The starting design was an 86-residue minibinder that lay with its first two helices against a largely helical face of its target, a TenA family transcriptional regulator from the TACK group. All structures and outcomes described here were predicted by computation, and none was checked in the laboratory.

Target sequence: MLEEIRNEIKDINEKILNHKFISLSEEGKIPVEKIELLYSQQWYIVNHDVRSISIMFSRAINQDELDFFMQAMEGDYEGLKILREVANKNVEPIPYAVAYTHYLAWLANYANPGEQVLALVVNLPIWSKNCKKLSEVFKGRIDTRFLELFAESKVDETSAEKIISRYKGRYLEIAKTIQAYELSFWNSLLS

Starting binder: DKLIESRIKDAIETQEEGDLDLAEYFVVFAILRYQYLMKKSGSADDPDSPAANQQIYDEIVAEIRAQGGDPAKLDDIIQQALARAN

The binder's second helix set Phe26, Phe29, Leu32 and Tyr36 along a mostly nonpolar strip that included target Phe57, Met70, Met73 and Tyr77. Its first helix contributed Leu3, Ser6, Arg7 and Asp10, near target Glu74, Glu78, Lys81 and Arg84. Each mutant was made from, and compared with, the best design so far, called the reference.

The L3N mutant was a far poorer predicted binder than the starting design. Leu3 had rested against target Glu74, and with asparagine the binder could not be placed reliably. The shorter, polar side chain was probably ill suited to covering the glutamate's hydrocarbon stem.

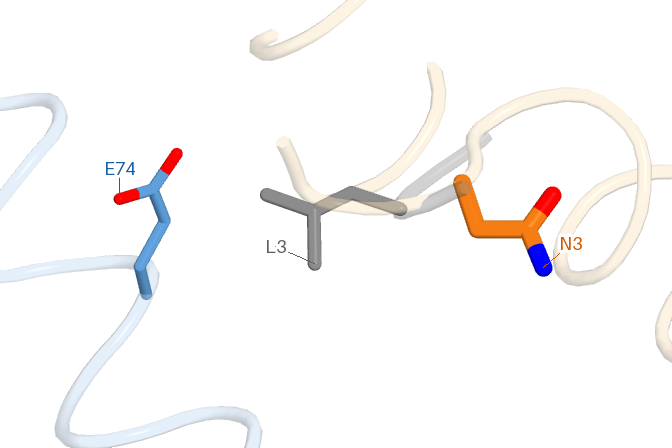
L3N is shown with the old side chain in gray, the new one in orange and target Glu74 in blue. In every panel, a dashed line is a polar contact in that particular model; the text follows the consensus of the predictions, so the two can differ.

D48K, in a binder loop, was predicted to be advantageous. Asp48 had made no lasting contact, whereas the longer lysine hydrogen-bonded to the backbone of target Ser58. Its ammonium group can donate to a carbonyl, which a carboxylate cannot, and this apparently outweighed a lost contact between binder Leu22 and target Arg84. The mutant became the reference.

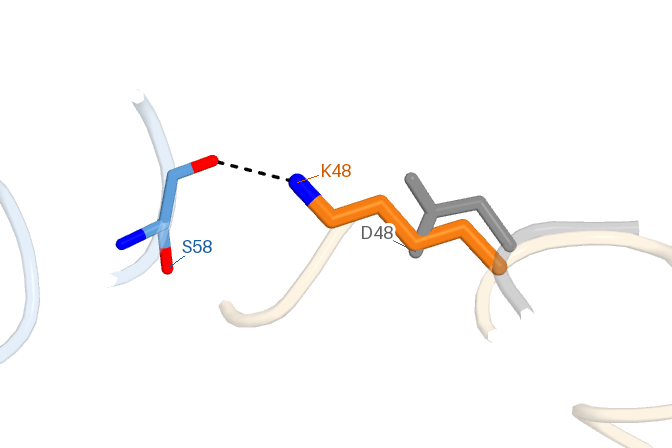
D48K is shown beside target Ser58.

Y36F, in the second helix, was expected to hurt severely. Phenylalanine preserved the tyrosine's packing against target Phe57, Leu66, Asp67 and Met70 but lost the hydrogen bond to Asp67. Since the two residues differ only by a hydroxyl, that bond was probably important. New contacts from binder Leu22 to target Leu80 and Arg84 did not compensate.

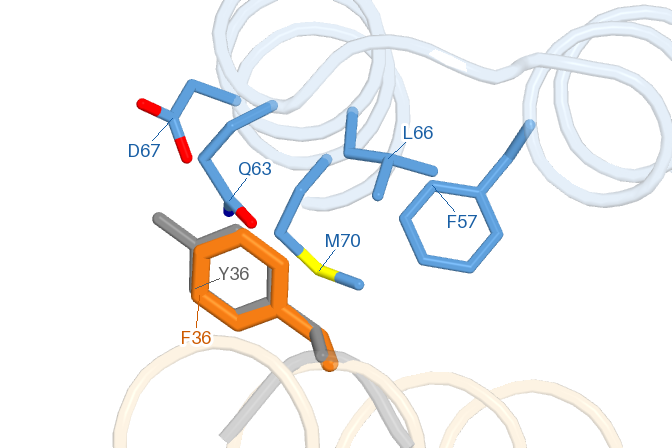
Y36F is shown among target Phe57, Gln63, Leu66, Asp67 and Met70.

With F29A, the design was predicted to bind much worse. From the middle of the second helix, Phe29 had reached target Met70, Met73, Glu74 and Tyr77. Alanine touched nothing consistently, and its methyl group presumably left a hollow in the interface.

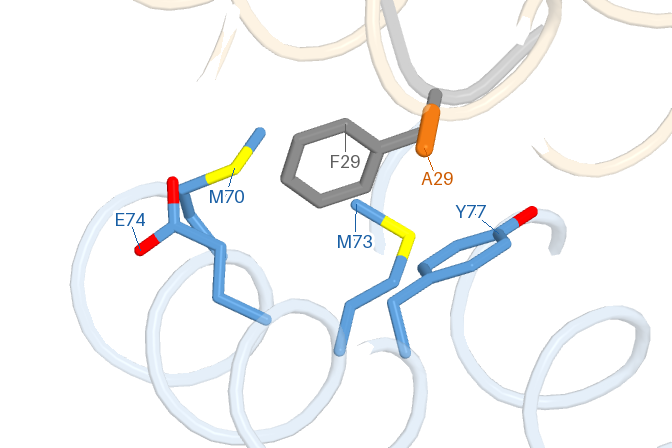
F29A is shown with target Met70, Met73, Glu74 and Tyr77.

F29L was predicted to be tolerated, with essentially no change. Leucine kept the contact with target Tyr77 and exchanged the ring's other partners for Val50, while binder Ser6 and the backbone of Arg7 gained hydrogen bonds to Tyr77. Taken with the alanine result, this suggested that hydrophobic bulk mattered more here than aromaticity. The reference retained Phe29.

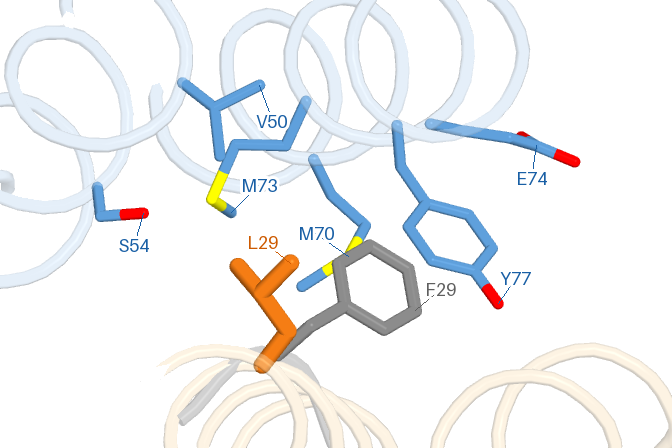
F29L is shown with target Val50, Ser54, Met70, Met73, Glu74 and Tyr77.

In the first helix, D10Y gave a much poorer predicted binder. In the reference, Asp10 lay against target Lys81 and formed a salt bridge with it. Tyrosine settled against target Glu74 and Tyr77 instead, and this packing seemed a poor substitute for the charge pair.

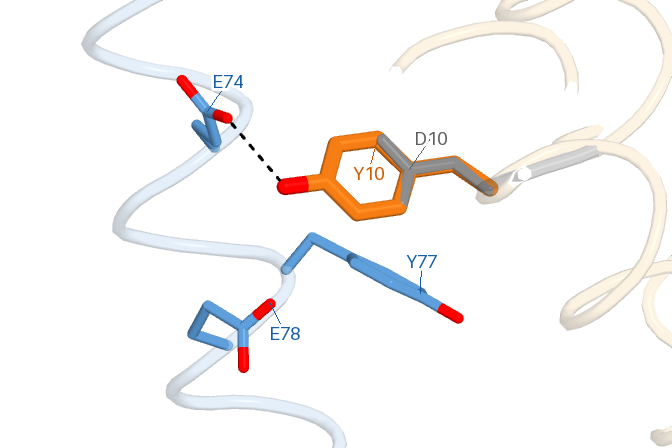
D10Y is shown with target Glu74, Tyr77 and Glu78, the old binder superimposed on the new pose.

D10S was predicted to be very damaging. Serine hydrogen-bonded to target Tyr77, as did the backbones of binder Ser6 and Arg7, but the salt bridge was gone. A large and a small neutral residue had thus both fared badly, pointing to charge as the useful property, and Asp10 stayed.

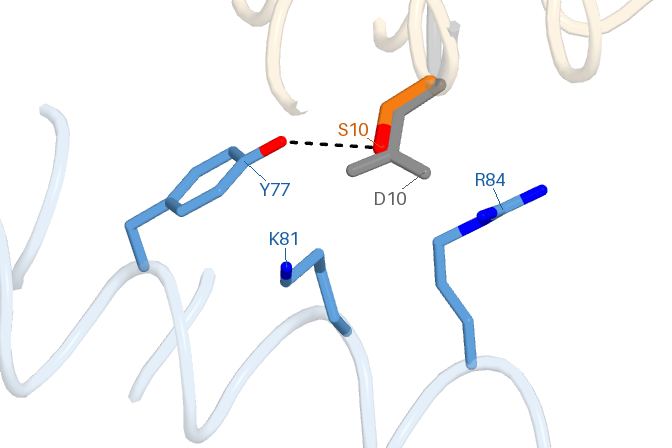
D10S is shown near target Tyr77, Lys81 and Arg84.

The loop replacement K48L was expected to hurt greatly. Leucine's side chain cannot supply the lysine's hydrogen bond to the backbone of target Ser58, and no dependable arrangement of the complex emerged. This fitted the view that the loop benefited from a long, positively charged donor.

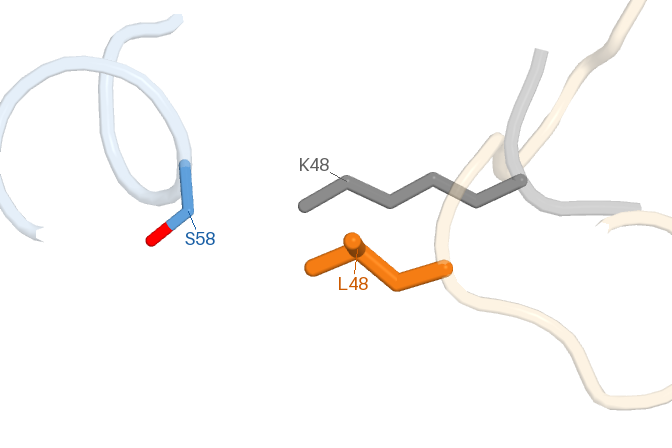
K48L is shown beside target Ser58.

The Y36Q mutant was predicted to bind far worse, and its position on the target was uncertain. Glutamine can donate a hydrogen bond, but it lacks the ring that Tyr36 had laid against target Phe57, Leu66 and Met70. A polar group alone therefore appeared insufficient.

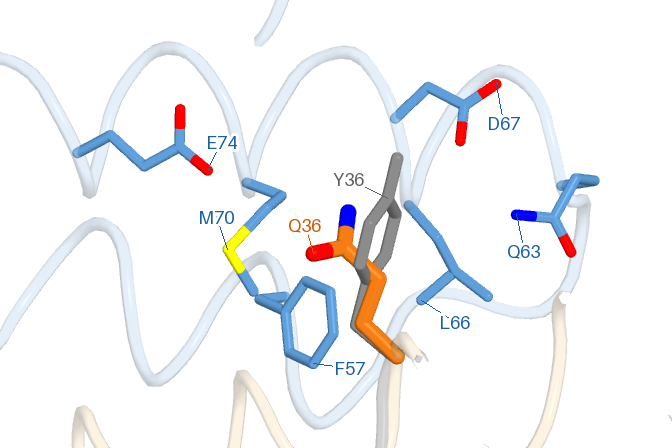
Y36Q is overlaid on the earlier design's pose, with target Phe57, Leu66, Asp67 and Met70 among the residues drawn.

L32V, in the second helix, made the design a far poorer predicted binder. Leu32 had touched target Ser54, Phe57 and Met73, whereas the shorter valine reached only Phe57. Binder Ser6 also lost its hydrogen bond to target Lys81, although Leu22 gained a contact with target Leu80. Reduced reach was a likely cause, perhaps compounded by the lower helix propensity of a beta-branched residue.

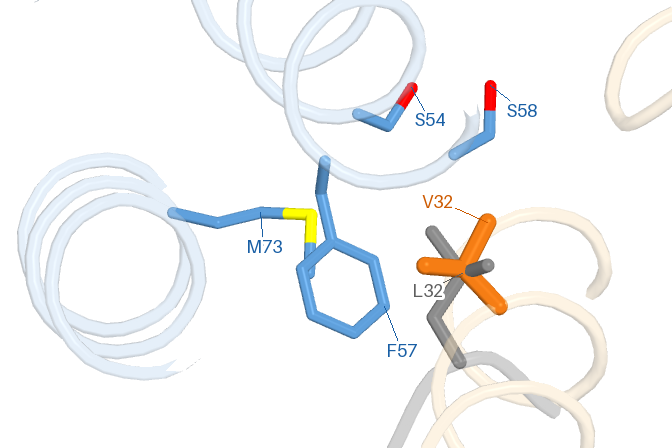
L32V is shown with target Ser54, Phe57, Ser58 and Met73.

L32T was predicted to be strongly damaging. No trustworthy bound structure was obtained, so the explanation rested on chemistry. Threonine shares valine's short, branched shape and would also bring a hydroxyl to the spot where leucine had met target Phe57 and Met73.

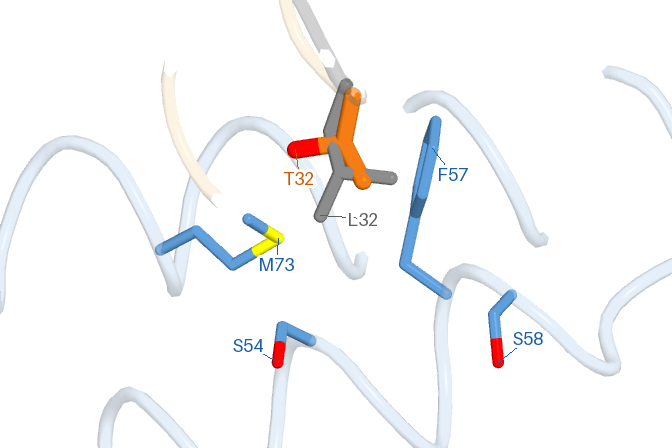
L32T is shown with target Ser54, Phe57, Ser58 and Met73.

Much worse binding was predicted for Y36K. Lysine might in principle have paired with target Asp67, the tyrosine's hydrogen-bond partner, but the mutant found no well-defined placement. A flexible, charged chain probably could not replace a flat ring among the surrounding nonpolar residues.

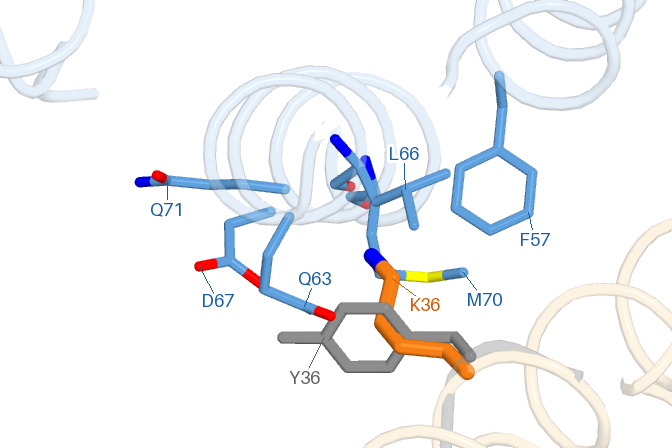
Y36K is overlaid on the earlier design's pose, with target Phe57, Leu66, Asp67, Met70 and Gln71 in view.

R33W, in the second helix, yielded a poorer predicted binder. Arg33 had both leaned on target Met70 and formed a salt bridge with Glu74, and tryptophan kept only the methionine contact. The lost charge pair plausibly explained the decline, while the surviving packing may have limited it.

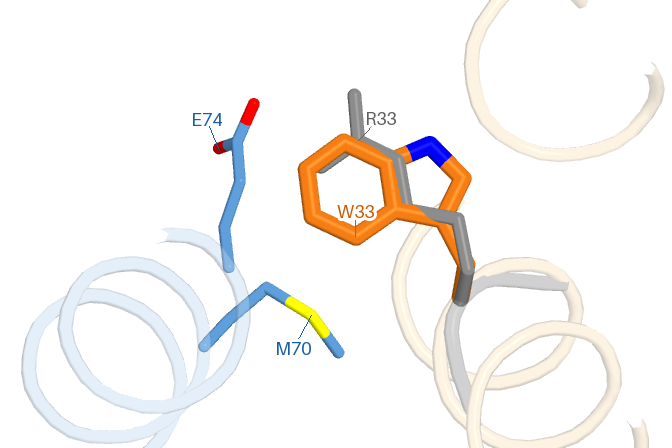
R33W is shown with target Met70 and Glu74.

R7L, in the first helix, was expected to help greatly. Arg7 had rested on target Tyr77 and paired with Glu78, but it also held a positive charge close to target Lys81. Leucine gave up the salt bridge, kept the packing and hydrogen-bonded to Tyr77 through its backbone. That tyrosine also gained packing from binder Leu3 and hydrogen bonds from Ser6. Removing the repulsion probably let the helix fit more closely, illustrating why a salt bridge must be judged together with neighboring charges. This mutant, which also carried D48K, became the reference.

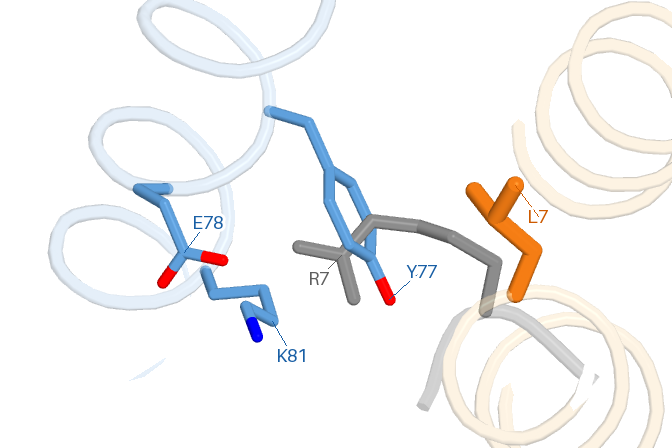
R7L is shown with target Tyr77, Glu78 and Lys81.

Against that reference, Y36D was predicted to be highly damaging. The complex could no longer be modelled with confidence. Aspartate removed the ring and its hydrogen-bond donor, and would presumably have been repelled by target Asp67.

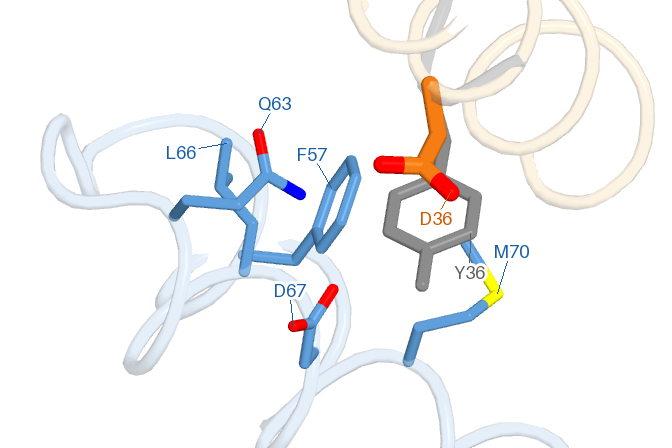
Y36D is overlaid on the earlier design's pose, with target Phe57, Gln63, Leu66, Asp67 and Met70.

The Y36H mutant was predicted to bind about as well as the reference. Like tyrosine, histidine lay against target Phe57, Leu66 and Met70 and hydrogen-bonded to Asp67, although the backbone bond from binder Leu7 to target Tyr77 was lost. Alone among the replacements at this position, it combined a ring with a donor, which suggested that both were needed. The reference kept Tyr36.

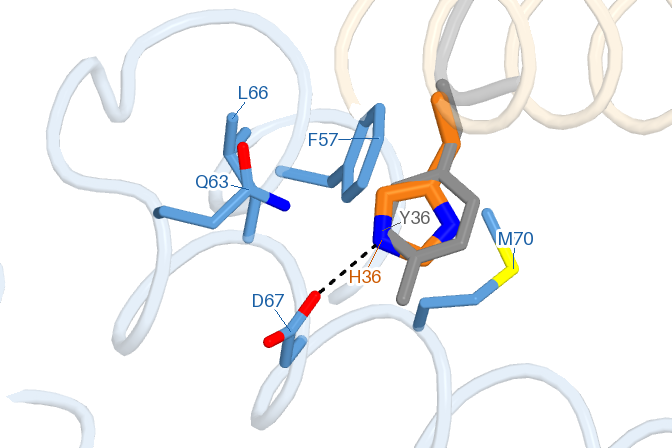
Y36H is shown among target Phe57, Gln63, Leu66, Asp67 and Met70.

The best design overall was R7L/D48K, a far better predicted binder than the starting design, with a confidently modelled interface.

Final binder: DKLIESLIKDAIETQEEGDLDLAEYFVVFAILRYQYLMKKSGSADDPKSPAANQQIYDEIVAEIRAQGGDPAKLDDIIQQALARAN

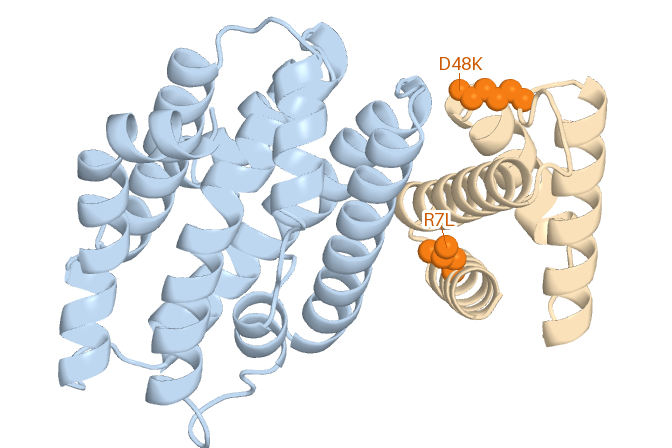
The whole final complex is shown with the target in pale blue, the binder in pale orange and the R7L/D48K side chains as orange spheres.

For this target, the predictions favored an interface built around the binder's second helix. Position 29 called for a large hydrophobe, phenylalanine or leucine, against target Tyr77, and position 32 for leucine's reach toward target Phe57 and Met73. Position 36 needed a ring able to hydrogen-bond to target Asp67, either tyrosine or histidine. On the first helix, leucines were preferred at positions 3 and 7, around target Tyr77.

Around this core, the predictions favored Arg33 opposite target Glu74, Lys48 within reach of the backbone of target Ser58, and Asp10 near the target's basic residues, where its partner was Lys81 earlier and Arg84 in the final design. They argued against shrinking the core side chains, making positions 3 or 32 polar, removing either the ring or the donor at position 36, neutralizing positions 10, 33 or 48, and placing a positive charge at position 7 beside target Lys81.